The target was a plasmid stabilization protein from Gammaproteobacteria, or possibly one domain of it.

Target sequence: MANYLVQKAASFRLDEIYQYSLNQWGEKKAKVYISELFDTFSTIEKNKLLSRSIPSEFSVRGYYYQHKKHFVYWKYLKSGEIGIVTILHQRMHQLKHFKNLPVV

The site was mostly helical, running from S11 to Y18 and from K31 to K46, with M1, Y4 and V6 alongside. The binder was a nanobody, numbered here sequentially along its chain.

Starting sequence: QVQLVESGGGLVQAGDSLRLACAASGITDLIGWMGWFRQAPGKEREYIARIYPNGGSTYYADSVKGRYTISRDNAKNTAYLQMNSLKPEDTANYYCAANVILLGSGGIYQEDYWGQGTQVTVSS

Modelled complex:
Amino acid sequence: MANYLVQKAASFRLDEIYQYSLNQWGEKKAKVYISELFDTFSTIEKNKLLSRSIPSEFSVRGYYYQHKKHFVYWKYLKSGEIGIVTILHQRMHQLKHFKNLPVV
Amino acid sequence: QVQLVESGGGLVQAGDSLRLACAASGITDLIGWMGWFRQAPGKEREYIARIYPNGGSTYYADSVKGRYTISRDNAKNTAYLQMNSLKPEDTANYYCAANVILLGSGGIYQEDYWGQGTQVTVSS
Repeated sequence: MANYLVQKAASFRLDEIYQYSLNQWGEKKAKVYISELFDTFSTIEKNKLLSRSIPSEFSVRGYYYQHKKHFVYWKYLKSGEIGIVTILHQRMHQLKHFKNLPVV
Repeated sequence: QVQLVESGGGLVQAGDSLRLACAASGITDLIGWMGWFRQAPGKEREYIARIYPNGGSTYYADSVKGRYTISRDNAKNTAYLQMNSLKPEDTANYYCAANVILLGSGGIYQEDYWGQGTQVTVSS
């Protein structure tokens, strides 16, 4: 049904974002924000041209898309589906983080 | 445990309208999209409508576009399918589906749930 896969690293990052949001904004807003991130994954899948390429200098093929204060990193899988690799806060959106992206 | 219960099916004449409801219960987590499938006798299941929680964006299959409207009430965890200008070809078992986002330590995951179905029969 979903045409994207949330990889393990992204699943853990979603939980970290949720826990932080609970502490900062409370349960209602935290749940809304998580649901917005999942809607963003669907937007990425439906319109891949909205994403930007990760700079080639990092020898990592992939793309990213910004939703509010977070960057969603994704790649094509062998199946033809997209994989949501990880999610980073905008303050952590730096070139060094591309080197730490999961291969799979 | 999450359960989806459909209601509002029945026997109607061509040109009539029906409104289906899908109530989700047992929710301790977050519901993402909600949607509807249908399956006519001897045919494959068809995914006909979907609605997202934020901003209420929607999807419709071409077979129902313009005649069906999906909506949701997030406070009640309920989705509705308004079906207008019904045709005999719309006769099917209608299933609700929901994407549940499982919140908790050790990761956030998704699971899809289905209801038991409600029959819609449209006579000439």

Every structure and outcome here came from computation, and none from experiment. Each trial changed the binder and was compared with the baseline, the best design up to then.

## Trial 1

Binder P53 lay against target D39, and L103 against target Y18 and K31. The changes were P to W at position 53 and L to P at position 103. The variant scored far below the baseline. No reliable pose emerged, though a bulky tryptophan or backbone-restricting proline could have distorted a loop.

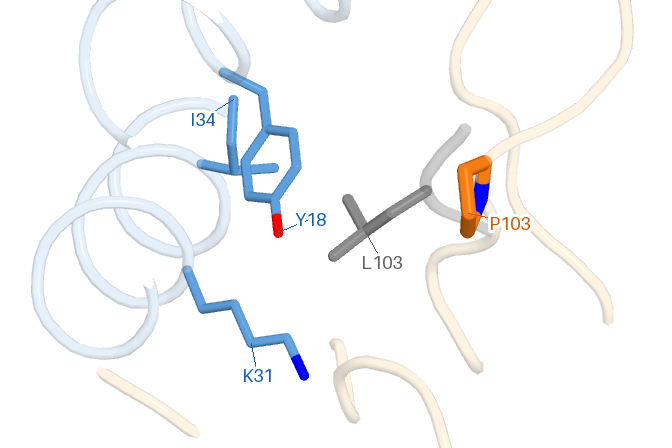
L to P at position 103 near Y18, K31 and I34, with the old side chain gray, the new one orange and target residues blue. Here and below, any dashes link polar atoms that lie close in one sampled model; only those that persist from model to model count as bonds in the text.

## Trial 2

Next came P to M at position 53, beside target D39, and S to A at position 57, which had no lasting contact. The pair was predicted to be neutral. Neither new residue engaged the target, and binder N54 lost its hydrogen bonds to target S35, which were apparently dispensable.

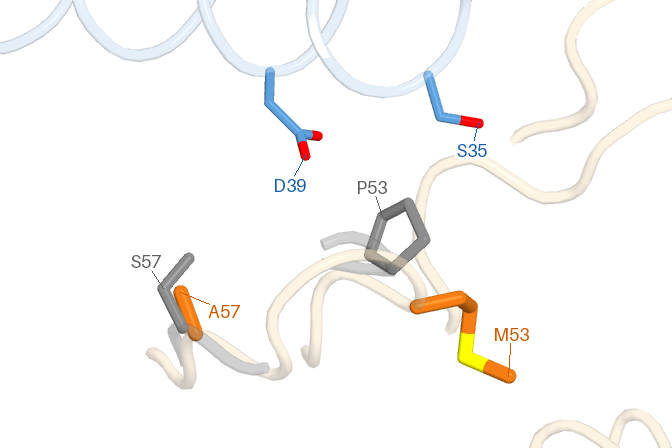
P to M at position 53 and S to A at position 57, with target S35 and D39.

## Trial 3

Y to H at position 52 replaced a ring resting on target D39 and S42, while G to N at position 106 replaced a glycine grazing F12 and D15. Predicted affinity fell. H52 hydrogen-bonded to target D39 but left S42, so the new bond may not have repaid the lost packing.

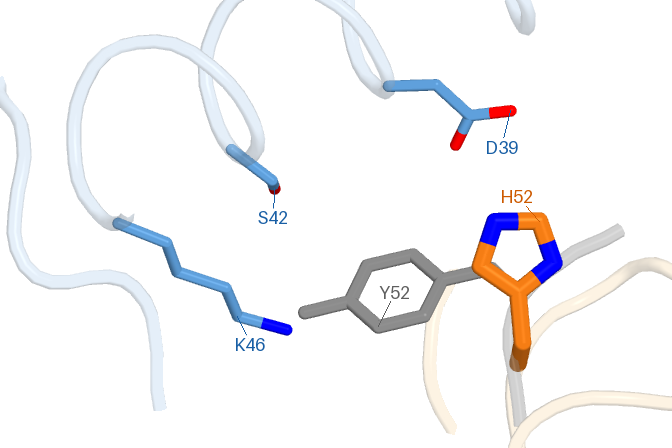
Y to H at position 52, with target D39, S42 and K46.

## Trial 4

This trial combined L to I at position 30, G to N at position 55 and G to P at position 107. The leucine had touched target K31, I34 and S35, G55 had been free, and G107 had skimmed target S11, F12 and D15. The result scored above the baseline and replaced it. I30 kept target K31 and I34, N55 brushed D39, and P107 settled against S11 and F12. Proline plausibly added packing and stiffened CDR3, though no change was isolated.

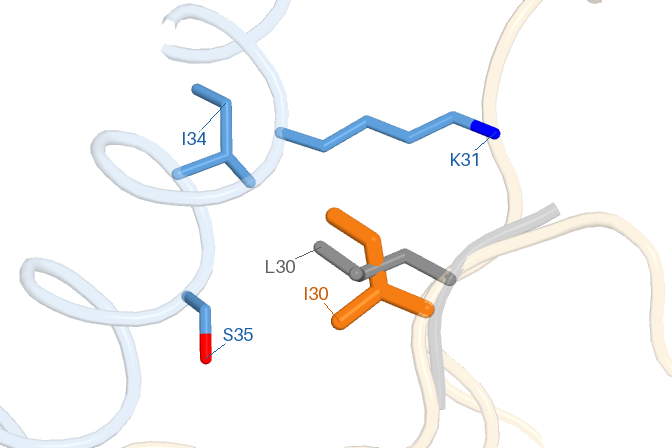
L to I at position 30, with target K31, I34 and S35.

## Trial 5

The changes were Y to W at position 52, now only loosely near target D39, S42 and K46, and P to V at position 107, against S11 and F12. Predicted affinity held steady. W52 remained peripheral and V107 kept proline's partners, suggesting that this patch did not require proline.

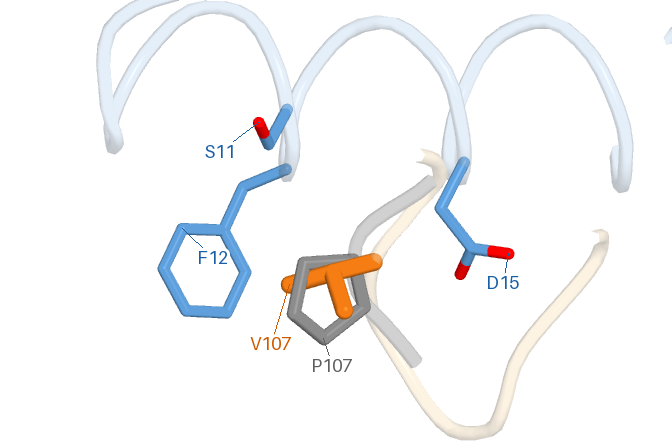
P to V at position 107, with target S11, F12 and D15.

## Trial 6

Binder N54 touched target S35 and hydrogen-bonded to D39, P107 met S11 and F12, and I108 nestled among L14, D15, Y18 and F38, its backbone bonded to S11. The trial made N to G at position 54, P to Y at position 107 and I to V at position 108. It scored level with the baseline. V108 lost target Y18 but kept most of its seat, Y107 retained its partners, and binder N55's backbone bonded to target D39, perhaps compensating for N54.

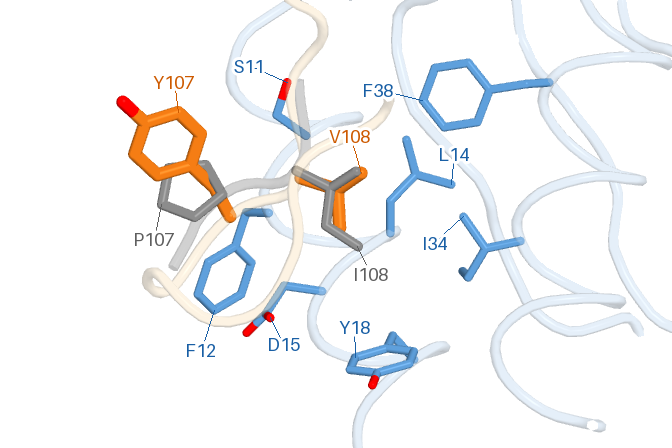
I to V at position 108 and P to Y at position 107, with target S11, F12, L14, Y18 and F38.

## Trial 7

G to H at position 32 added a side chain where there had been no lasting contact, and N to R at position 55 replaced a residue brushing target D39. The pair was predicted to be beneficial and became the baseline. H32 leaned on target F38 and hydrogen-bonded to D39, while R55 formed a salt bridge with D39. Either could explain the gain, since both suit an acidic partner.

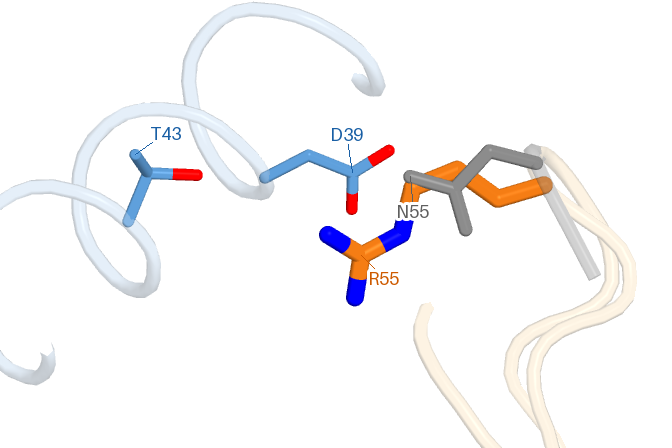
N to R at position 55, with target D39 and T43.

## Trial 8

H to N at position 32, P to S at position 107 and I to L at position 108 altered residues contacting target F38 and D39, S11 and F12, and the hydrophobic patch around L14, respectively. Predicted affinity dropped. N32 lacked the D39 bond, and L108 traded target Y18 and F38 for I34. Leucine's different branching may have fitted less well, or serine may have loosened the loop.

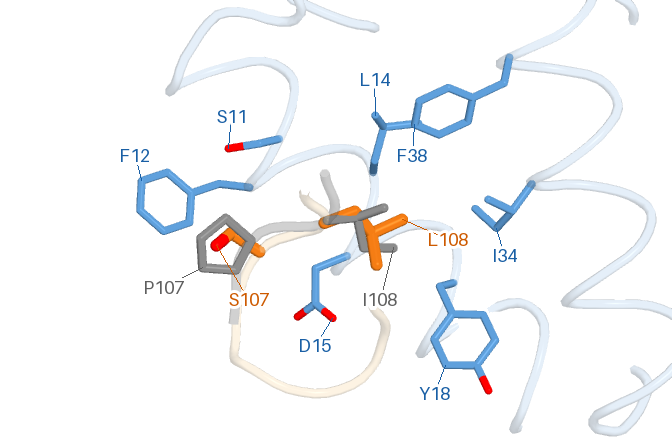
I to L at position 108 and P to S at position 107, with target F12, L14, Y18, I34 and F38.

## Trial 9

Here the changes were D to N at position 29, on the fringe of target K31; N to H at position 54, bonded to D39; and I to V at position 108, in the L14 patch. They were predicted to be neutral. H54 exchanged its bond for packing along target V32, S35 and E36. V108 again gave up Y18, probably tolerably because valine shares isoleucine's branching.

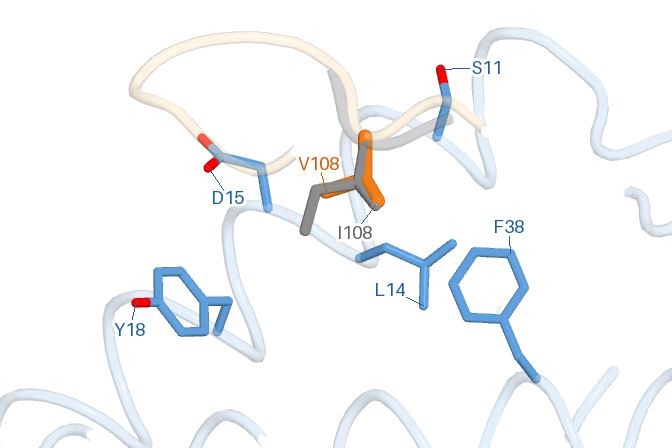
I to V at position 108, with target S11, L14, Y18 and F38.

## Trial 10

L to I at position 103, against target Y18 and K31, accompanied P to L at position 107, against S11 and F12. Predicted affinity was essentially unchanged. I103 kept only Y18 and L107 kept proline's partners, so both sites seemed to accept similar nonpolar groups.

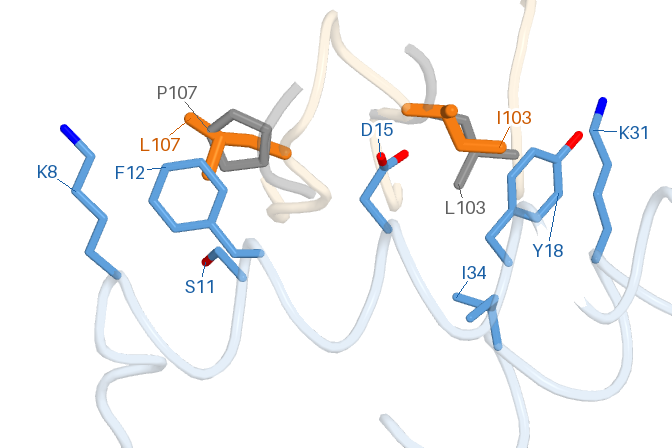
P to L at position 107 and L to I at position 103, with target S11, F12, Y18 and K31.

## Trial 11

Binder I30 rested on target K31 and I34, while Q110 hydrogen-bonded to Y4 and touched F38. The changes were I to D at position 30 and Q to Y at position 110. Predicted affinity fell sharply. D30 gained a salt bridge with target K31 but lost I34, and Y110 bonded to Y4's backbone. Binder T28 and N54 lost their hydrogen bonds to the target, suggesting that the new contacts came at their neighbours' expense.

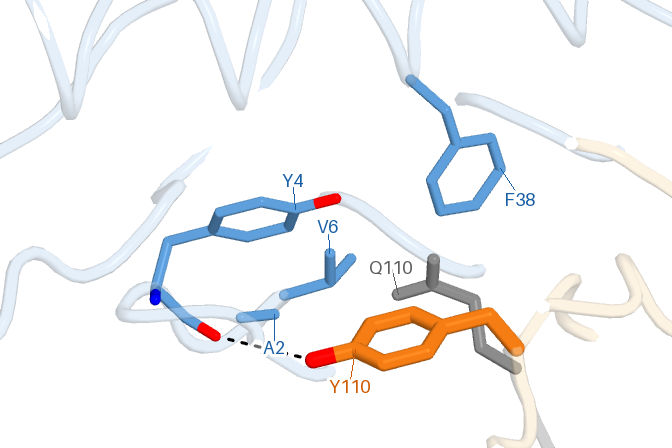
Q to Y at position 110, with target Y4, V6 and F38.

## Trial 12

This trial made H to N at position 32, beside target F38 and D39; P to Y at position 107, beside S11 and F12; and Y to T at position 109, which had no lasting contact. The variant scored about the same as the baseline. Y107 kept its partners, while N32 contacted the target only faintly. Losing histidine was thus unlikely to explain trial 8 alone.

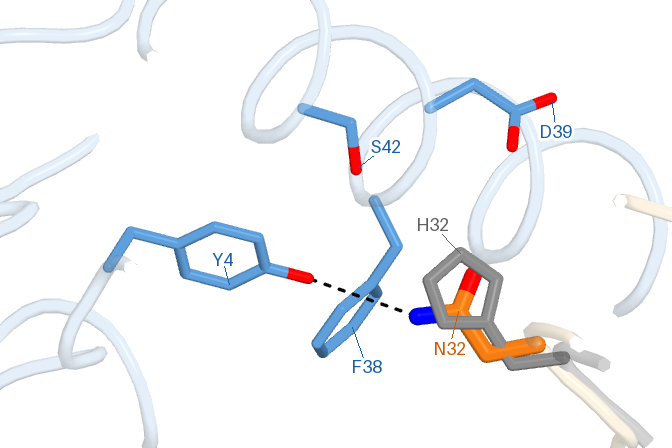
H to N at position 32, with target Y4, F38 and D39.

## Trial 13

G to R at position 104, lightly touching target D15 and Q19, came with I to H at position 108, in the L14 patch. The pair was predicted to be strongly deleterious. The pose shifted, H108 lost all lasting contact, and R104 merely skimmed target D15. A polar ring probably suited the patch poorly, though arginine may also have disturbed the loop.

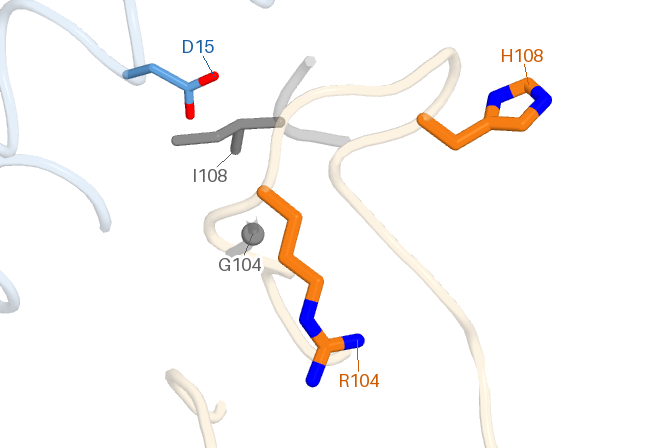
I to H at position 108 and G to R at position 104 near target D15, with the old binder laid onto the new pose.

## Trial 14

The changes were N to D at position 54, bonded to target D39, and I to T at position 108, in the L14 patch. This variant scored below the baseline. D54 bonded to target S35 instead, and T108 lost Y18 while bonding to D15's backbone. Since valine had tolerably lost Y18, the likelier costs were threonine's polarity or a negative charge near D39.

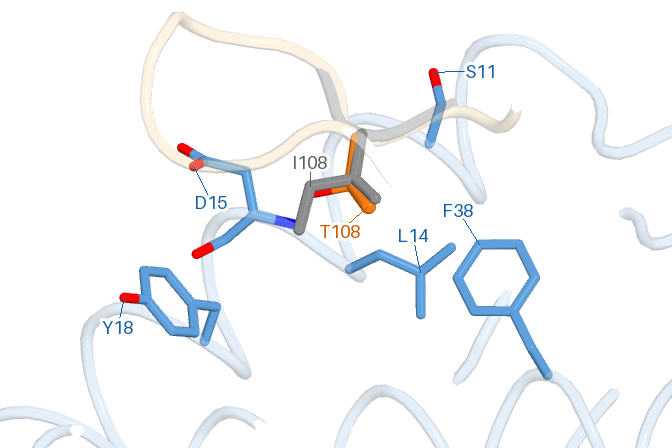
I to T at position 108, with target L14, D15, Y18 and F38.

## Trial 15

P to M at position 53, by now without lasting contact, was paired with R to N at position 55, which had been salt-bridged to target D39. Predicted affinity rose, and both changes entered the baseline. M53 stayed clear of the target, N55 only brushed D39, and binder Y59 met target K46. These contacts did not readily explain the gain, but the salt bridge was evidently unnecessary.

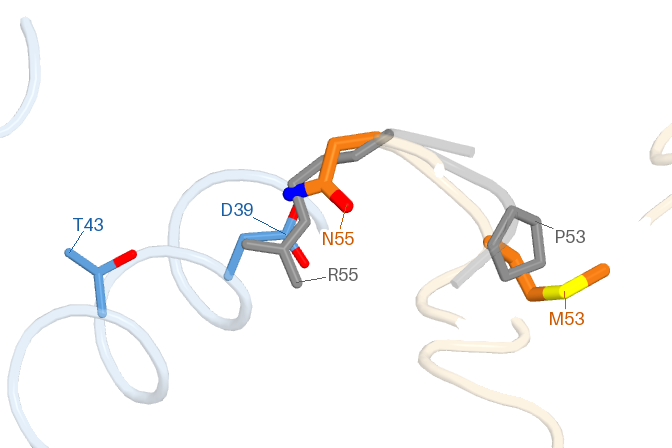
R to N at position 55 and P to M at position 53, with target D39 and T43.

## Trial 16

Binder Y52 lay on target S42, N54 bonded to D39, and G106 grazed D15. The trial made Y to V at position 52, N to D at position 54 and G to L at position 106. It scored far below the baseline. L106 reached target F12 and D15, but V52 left S42, D54 sat close to the like-charged D39, and binder I108 lost its backbone bond to target S11. Repulsion and a displaced CDR3 were plausible causes.

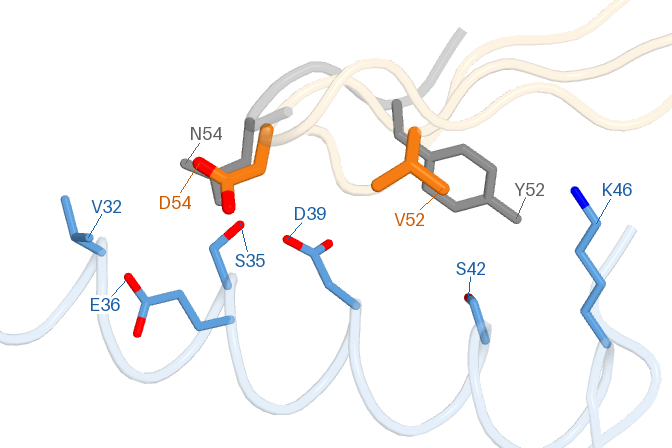
N to D at position 54 and Y to V at position 52, with target S35, D39 and S42.

## Trial 17

Y to R at position 52 replaced the ring on target S42, and D to R at position 112 altered a residue with no lasting contact. The changes were predicted to be deleterious. R52 formed a salt bridge with target D39 and R112 grazed M1, but binder N54 lost its hold on target S35 and D39. Arginine may simply have displaced an existing partner.

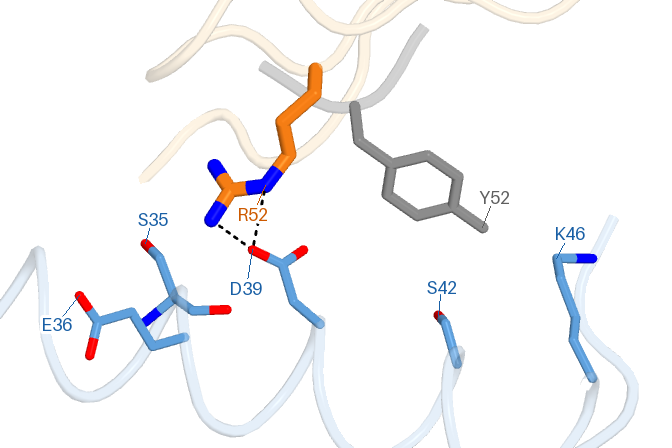
Y to R at position 52, with target S35, D39 and S42.

## Trial 18

D to E at position 29, Y to S at position 59 and I to N at position 108 replaced residues that skimmed target K31, touched K46 and filled the L14 patch, respectively. Predicted affinity fell steeply. With no dependable pose the cause was uncertain, but polar residues at 108 had accompanied losses before.

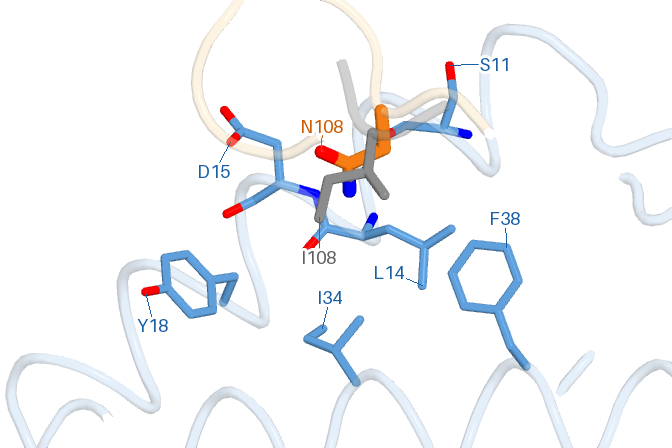
I to N at position 108, with target L14, Y18 and F38.

## The resulting design

The best design came from trial 15 and scored far above the start, with a confidently predicted interface. Its new residues were I30, H32, M53, N55 and P107.

Final sequence: QVQLVESGGGLVQAGDSLRLACAASGITDIIHWMGWFRQAPGKEREYIARIYMNNGSTYYADSVKGRYTISRDNAKNTAYLQMNSLKPEDTANYYCAANVILLGSGPIYQEDYWGQGTQVTVSS

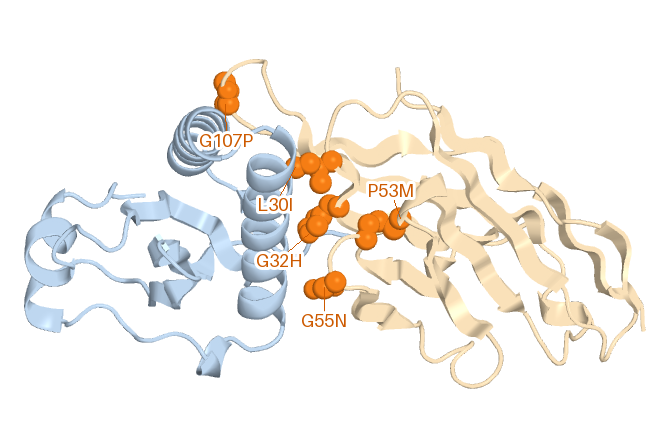
The final complex, with the target pale blue, the binder pale orange and side chains that differ from the start as orange spheres.

Although changes were never tested singly, the predictions favored isoleucine or valine at binder position 108, seated near target L14 and F38 with its backbone bonded to S11. They favored nonpolar or aromatic side chains at 107 against target F12, and aliphatic ones at 30 and 103 beside target I34 and Y18. Binder Q110 was best left bonded to target Y4.

Around target D39, they favored histidine at binder position 32, with asparagine tolerated, a large aromatic at 52 and an uncharged residue at 54. They argued against polar residues at 108, aspartate at 54, and giving up packing for a salt bridge.